A helical minibinder against an actinomycete polyketide cyclase

A tryptophan on a short helix was the landmark of this site on the target, a polyketide cyclase from Actinomycetes. Around it lay aliphatic side chains, a loop carrying a phenylalanine and, farther along, an arginine-bearing strand.

Target sequence: MPDPTAHAQVHVNATPARVYALVSDLAGMASSAEEYSGGTWLDGATGPAVGARFKGRNRRGWRRWSTTSRVTDAQVERFAFEVKSFGLPVARWQYDIEPADGGCVLTESTWDLRPAWYRPITALGTGVGDRAAENQRNIEATLGRLKAAAEAG

Starting minibinder, 90 residues: HLDPDEIAFAARILAIAVTFLRRAVRAAQARRARGETDETTSDPGAITTRELYQAYAFAERLVGFVYPDGRGAEPWDRELDRLRAQIDAL

A model of the two together, with the target as the first chain:
Amino acid sequence: MPDPTAHAQVHVNATPARVYALVSDLAGMASSAEEYSGGTWLDGATGPAVGARFKGRNRRGWRRWSTTSRVTDAQVERFAFEVKSFGLPVARWQYDIEPADGGCVLTESTWDLRPAWYRPITALGTGVGDRAAENQRNIEATLGRLKAAAEAG
Amino acid sequence: HLDPDEIAFAARILAIAVTFLRRAVRAAQARRARGETDETTSDPGAITTRELYQAYAFAERLVGFVYPDGRGAEPWDRELDRLRAQIDAL
């Protein structure tokens, strides 16, 4: 596996199961994410399972866009999915949850899977010129919010 | 099929993709006029002919998303046909 395009981690004073429930909750993640504003399971799926597909809605200022994702991992130690837009690969997103003293360590990682010729097209469409830097900032903010949410309950 | 926000995004991406493709084809034509091929180009970032076909196919797919019944698609279809012919001639 190549190095992630962006990643960060945080220690969470909550159980791995609690954290897994938060990261795999499509509706709840809208409160923690920066661009992502919600999602809907597709094709009769009702929750996280390997092979389940979901539509993700995203927003940045006035720009809105949607993606389709397929879940590749759905267990307490890892929730992960691969994102496509209009049939083209876009990214992999991955949450790793490792037990640790007092709770767990949550790592969020992303890989940019876009073909090189597609990158400038999506940059103009989403308004993000430096996707790696934007993703890094968004990951760090999301992890802080997930930590707060997990520790509040 | 697609909701209004998805259609609006697809239409935005279609316009951007066709503009990109037009410029990329022009750049490829210029490289050919200098005697360069995909294999001999002095531009390390040059889009290849294979990638031009990929971008063309993507734009064609977007037309189908934006105009699922075909109404309104003709200007895009005409432009894409023209671009495809230009790629074929490289």

In the starting model, the binder's first helix ran from target Arg64 and Ser66 across to target Ile121 and Leu124, while its second helix spanned target Trp117 and Phe86. Each variant was made from the best design at that point, called the reference. All structures and outcomes here were computed from models of the interface, and none was measured.

1. Leu62Tyr, in the binder's second helix, left predicted binding about the same. Tyrosine lay against target Phe86 as leucine had, but the binder shifted. Its Phe58 reached target Ile121, for example, while its Glu6 lost a salt bridge to target Lys55. Gains and losses may have cancelled, and the reference kept leucine.

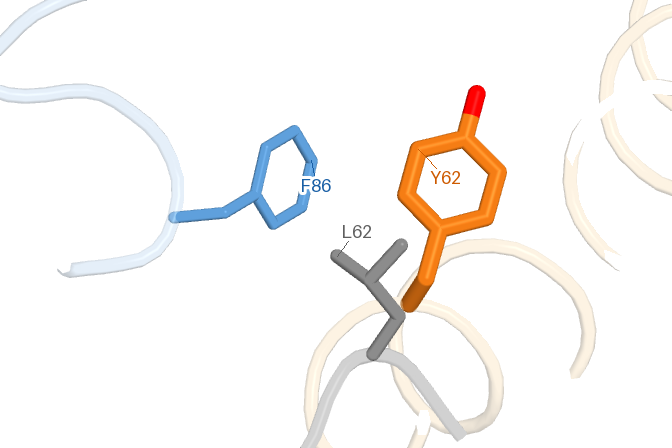
Leu62Tyr beside target Phe86, with the old side chain in gray, the new one in orange and the target's residues in blue. These views use one predicted model apiece and draw its polar contacts as dashes; only those that persist from model to model count as bonds in the text.

2. Glu6Thr with Phe65Met was predicted to be harmless but no improvement, and was not kept. On the first helix, threonine gave up the salt bridge to target Lys55 and formed a hydrogen bond to target Ser66. On the second, methionine took over the contact with target Phe86. Neither the salt bridge nor the ring at binder position 65 appeared essential.

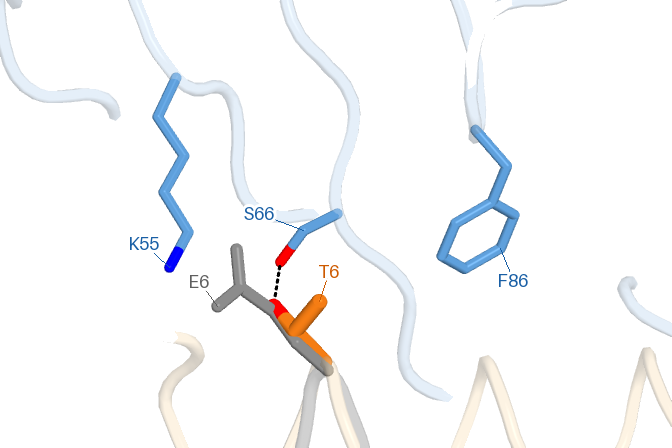
Glu6Thr with target Lys55, Ser66 and Phe86.

3. Phe58Leu was predicted to strengthen binding and became the reference. From the second helix, phenylalanine had touched target Phe86, Leu88, Trp117 and Tyr118, and leucine kept all but Phe86. The contacts alone do not explain the gain, though leucine may have fitted this hydrophobic patch more comfortably than a rigid ring.

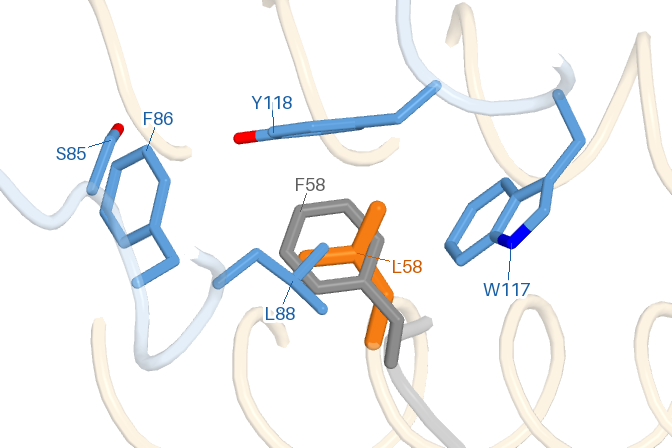
Phe58Leu among target Phe86, Leu88, Trp117 and Tyr118.

4. Phe9Val with Phe20Glu was strongly disfavored by the calculation, which could no longer place the binder reliably. In the reference's first helix, Phe9 lay against target Trp65, Phe86 and Gly125, and binder Phe20 against target Trp117 and Ile121. Shrinking the former and charging the latter could each have spoiled hydrophobic packing, so the blame cannot be divided.

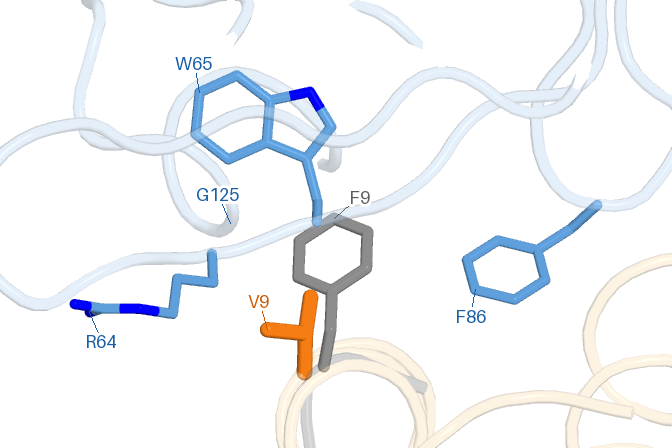
Phe9Val, superimposed on the reference pose, with target Arg64, Trp65, Phe86 and Gly125.

5. With Phe9Ser and Leu58Asn, predicted binding was far weaker, and no dependable binding mode emerged. Serine removed the same ring from the first helix, while asparagine put a polar amide where leucine had met target Leu88, Trp117 and Tyr118. Both helices lost nonpolar surface at once, which probably accounted for the result.

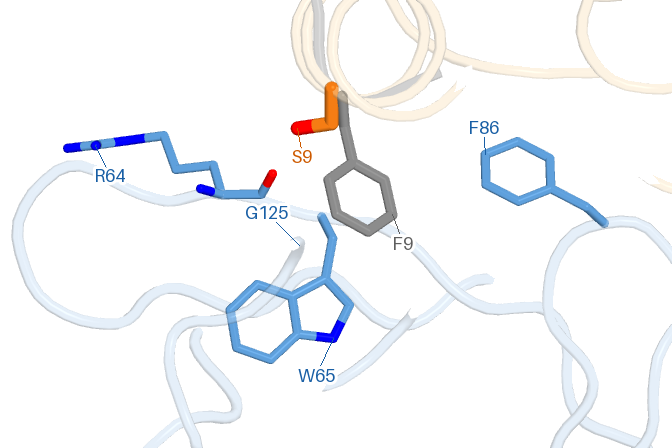
Phe9Ser, overlaid on the reference pose, with target Arg64, Trp65, Phe86 and Gly125.

6. Leu58Val sharply decreased predicted affinity, so leucine stayed. Valine still touched target Leu88 and Trp117 but fell short of target Tyr118, which both leucine and phenylalanine had reached. That suggests a need for length here, although the poorer fit of a beta-branched residue in a helix may also have contributed.

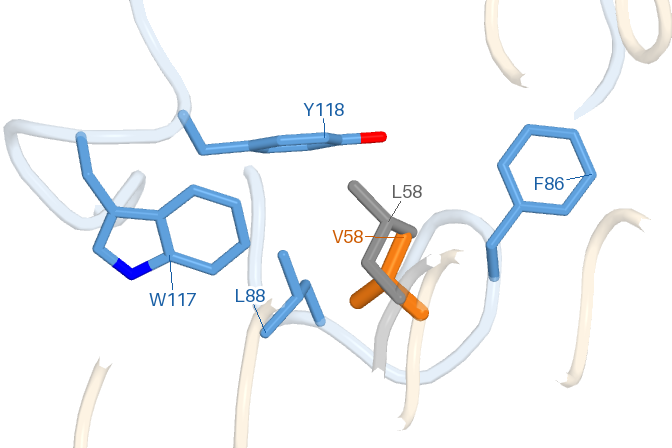
Leu58Val among target Phe86, Leu88, Trp117 and Tyr118.

7. Phe20Leu with Phe65Trp made little difference to predicted binding and was set aside. Binder Leu20 kept the contact with target Ile121 and exchanged target Trp117 for Pro120, while binder Ala17 also settled against that isoleucine. The new tryptophan rested on target Phe86 as phenylalanine had. Both positions seemed to accept hydrophobic side chains of another size.

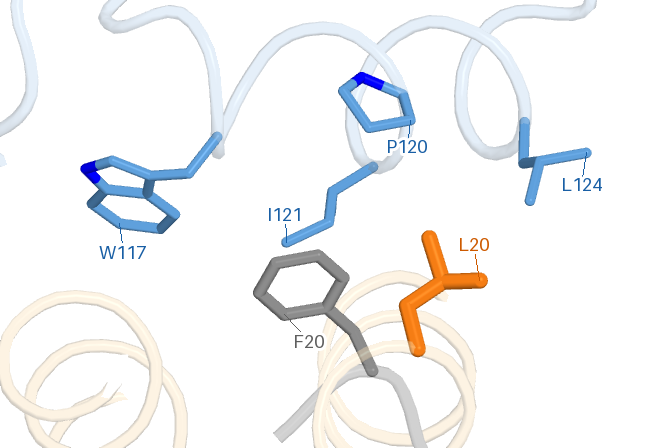
Phe20Leu with target Trp117, Pro120, Ile121 and Leu124.

8. Arg12Tyr with Ala55Met was favored by the calculation, and both were carried forward. On the first helix, arginine had sat near the like charge of target Arg63. Tyrosine removed that pairing, stayed against target Trp62, leaned on target Gly125, and moved the hydrogen bond from that glycine's backbone to the backbone of target Leu124. On the second helix, methionine offered target Trp117 more surface than alanine had. Binder Phe9 traded target Phe86 for Trp62 and Arg63, and binder Glu6 met target Arg64 while losing its salt bridge. Charge relief, fuller packing or both could explain the gain.

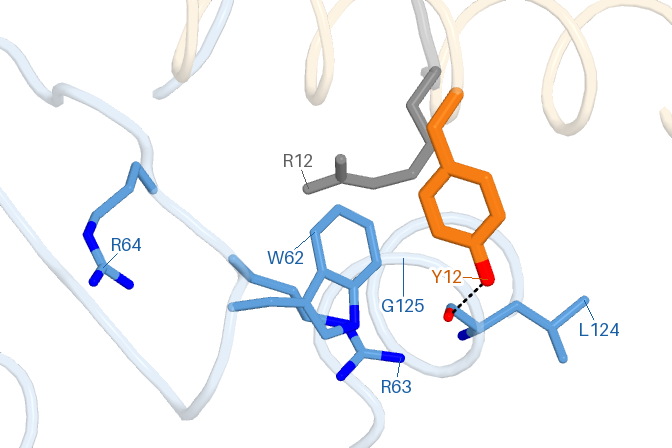
Arg12Tyr with target Trp62, Arg63, Leu124 and Gly125.

9. Gln54Trp with Leu62Phe, both on the second helix, was predicted to weaken binding greatly. Glutamine had both touched target Trp117 and formed a hydrogen bond to it, whereas tryptophan only touched it. Phenylalanine remained against target Phe86. Since tyrosine had been tolerated at binder position 62, the lost hydrogen bond or added bulk at 54 is the likelier cause, though neither replacement was tested alone.

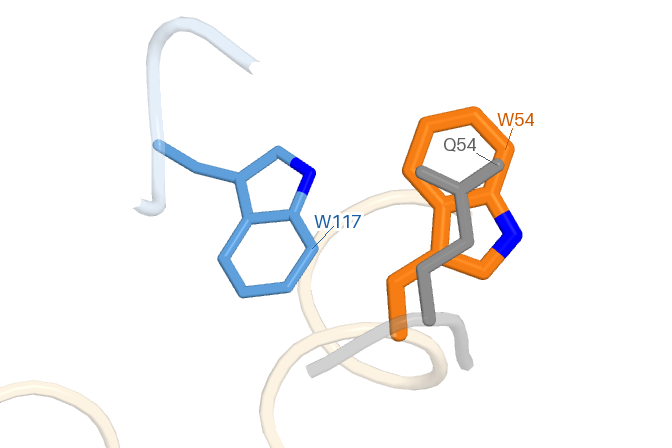
Gln54Trp beside target Trp117.

10. Glu6Leu with Ala10Glu, both on the first helix, lowered predicted affinity. In the reference, binder Glu6 now lay along target Arg64 and made hydrogen bonds to the side chain and backbone of target Ser66. Leucine's side chain could make neither and touched target Trp65 instead. Meanwhile, binder Glu10 brought a carboxylate against target Phe86, where shedding water would probably be costly.

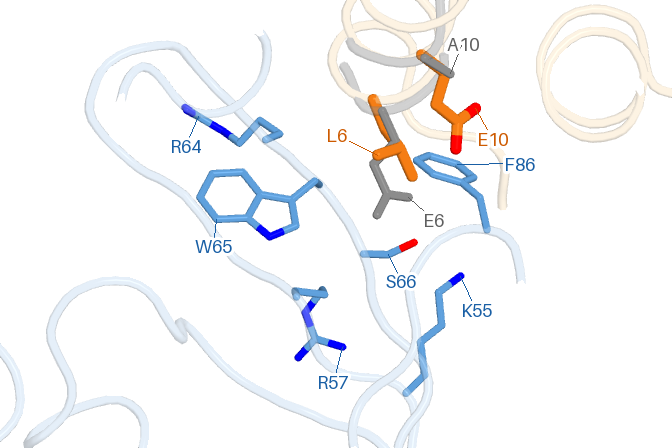
Glu6Leu and Ala10Glu with target Lys55, Arg64, Trp65, Ser66 and Phe86.

11. Ile13Val with Ile47Leu was neutral in the calculation, and the reference stood. On the first helix, isoleucine had rested on target Gly125, whereas valine only grazed target Phe86, Ile121 and Gly125. In the binder's loop, leucine preserved the contact with target Trp117. New contacts, from binder Phe9 to target Phe86 and binder Met55 to target Ile121, may have compensated for the smaller valine.

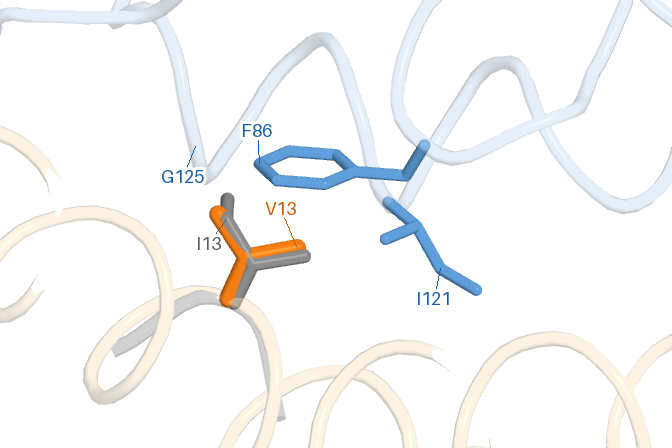
Ile13Val with target Phe86, Ile121 and Gly125.

12. Asp5Tyr with Ala17Lys was predicted to be very harmful, leaving the binder's placement uncertain. Both lay on the first helix, where aspartate had rested against target Arg64 and alanine had just brushed target Ile121. A long, charged lysine may not have fitted beside that isoleucine, or removing an acid near the target's arginines may have mattered.

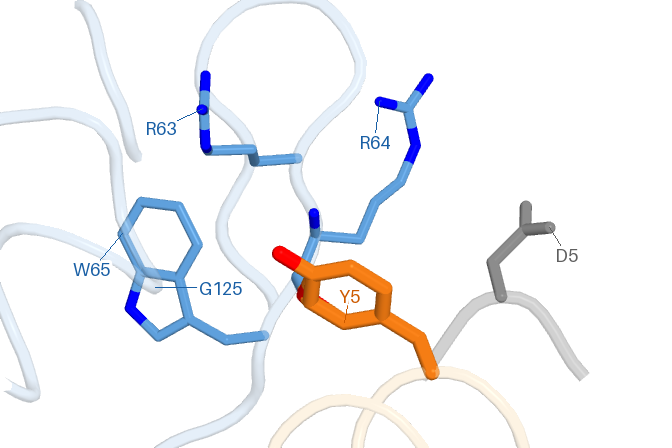
Asp5Tyr with target Arg63, Arg64, Trp65 and Gly125.

13. Arg71Ser left predicted affinity essentially unchanged and was not retained. Neither side chain at this binder loop position made consistent contact with the target. Binder Ile13 picked up a contact with target Phe86, without evident benefit.

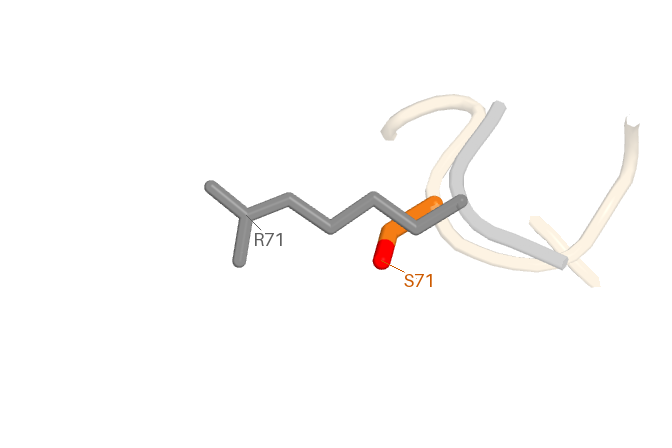
Arg71Ser, with no target residue near enough to be drawn.

14. For Tyr12Trp with Glu51Ile, predicted binding was much weaker, and the complex could not be modelled with confidence. Tyrosine had lain against target Trp62 and Gly125 while bonding to the backbone of target Leu124, an arrangement that a bulkier indole might not reproduce. On the second helix, glutamate had flanked target Trp117, so its replacement could equally have been responsible.

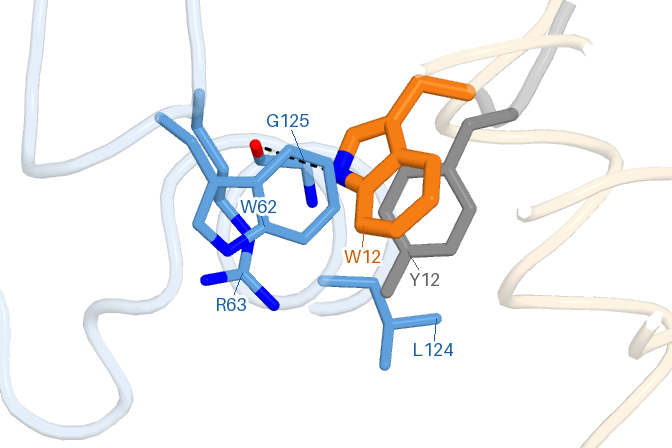
Tyr12Trp with target Trp62, Arg63, Leu124 and Gly125.

15. Tyr12His with Phe65Leu increased predicted affinity and became the reference. Histidine stayed against target Trp62 and Gly125 and returned the hydrogen bond to that glycine's backbone, as arginine had made it, but probably without a positive charge. Leucine maintained the contact with target Phe86, which binder Phe9 and Ile13 now also reached. The smaller side chains may have let the helices settle around that ring, but neither can be credited alone.

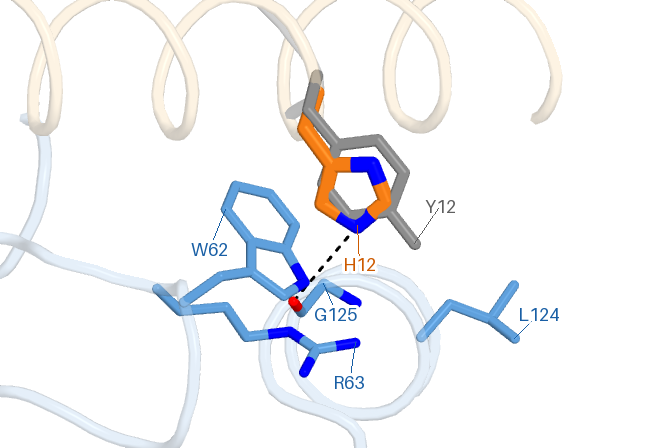
Tyr12His with target Trp62, Arg63, Leu124 and Gly125.

16. Glu51Phe with Leu62Asp was heavily disfavored by the calculation and gave no trustworthy docked structure. Aspartate put a charge where leucine had covered target Phe86, at a position that had tolerated tyrosine. However, this variant also removed binder Glu51 from beside target Trp117, as variant 14 had with a similar result, so either change could have mattered.

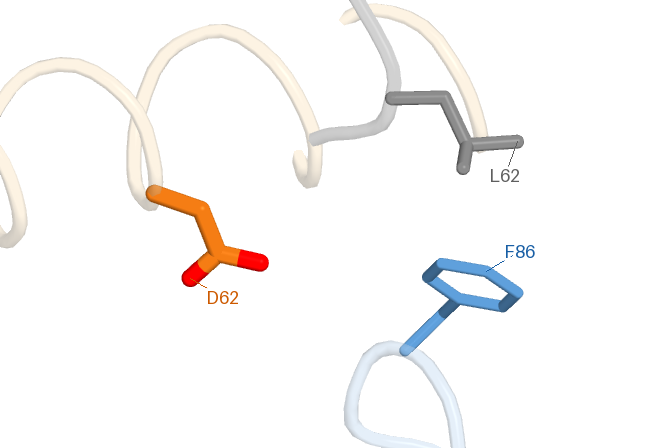
Leu62Asp, superimposed on the reference pose, beside target Phe86.

17. Ala10Asp with Arg61Leu was predicted to weaken binding and was not kept. From the second helix, arginine had lain along target Phe86 and Gly87 and formed a hydrogen bond to the phenylalanine's backbone. Leucine kept only the packing against that phenylalanine. Aspartate brought an acid to the same residue, echoing variant 10, and binder Glu6 lost its bond to the backbone of target Ser66. Both lost hydrogen bonds and misplaced charge were plausible costs.

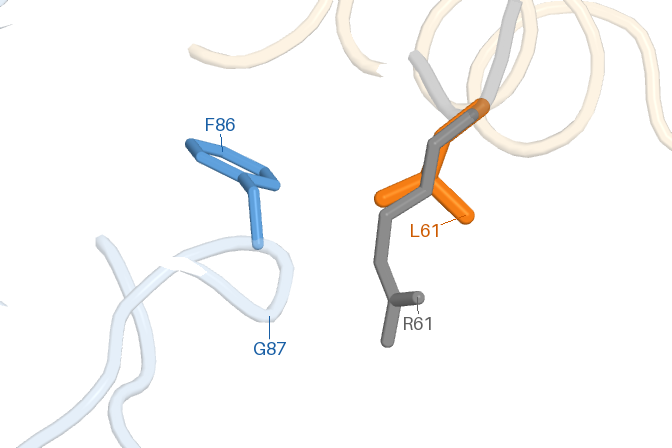
Arg61Leu with target Phe86 and Gly87.

The best design was variant 15, which differed from the start by Arg12His, Ala55Met, Phe58Leu and Phe65Leu. Its predicted binding was far stronger than that of the starting design, and its interface was modelled with confidence.

Final sequence: HLDPDEIAFAAHILAIAVTFLRRAVRAAQARRARGETDETTSDPGAITTRELYQMYALAERLVGLVYPDGRGAEPWDRELDRLRAQIDAL

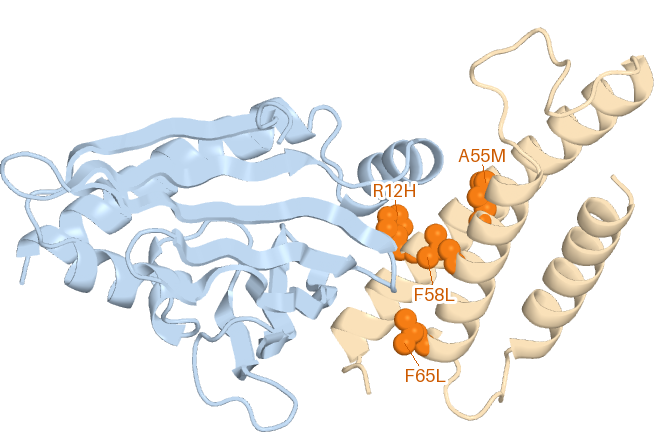
The final complex, with the target in pale blue, the binder in pale orange and the side chains that differ from the start as orange spheres.

Taken together, the predictions favor a hydrophobic binder face covering target Phe86, Trp117 and Ile121. The clearest preference is at binder position 58, where leucine reached target Tyr118 and outranked both phenylalanine and, by a wide margin, valine. Evidence elsewhere comes mostly from paired replacements and is less certain. On the binder, it supports a phenylalanine at 9, nonpolar side chains at 13, 20 and 55, and uncharged, largely hydrophobic ones at 62 and 65, where extra bulk brought no gain.

Around that face, the predictions favor hydrogen bonds from binder Glu6 to target Ser66, binder Gln54 to target Trp117, and binder Arg61 to the backbone of target Phe86. Binder position 12 appears best served by a compact polar ring that can bond to the backbone around target Gly125. The changes to avoid are acids at binder positions 10 and 62, charges at 17 and 20, small residues at 9 and 58, and hydrophobic replacements for binder Glu51, Gln54 or Arg61.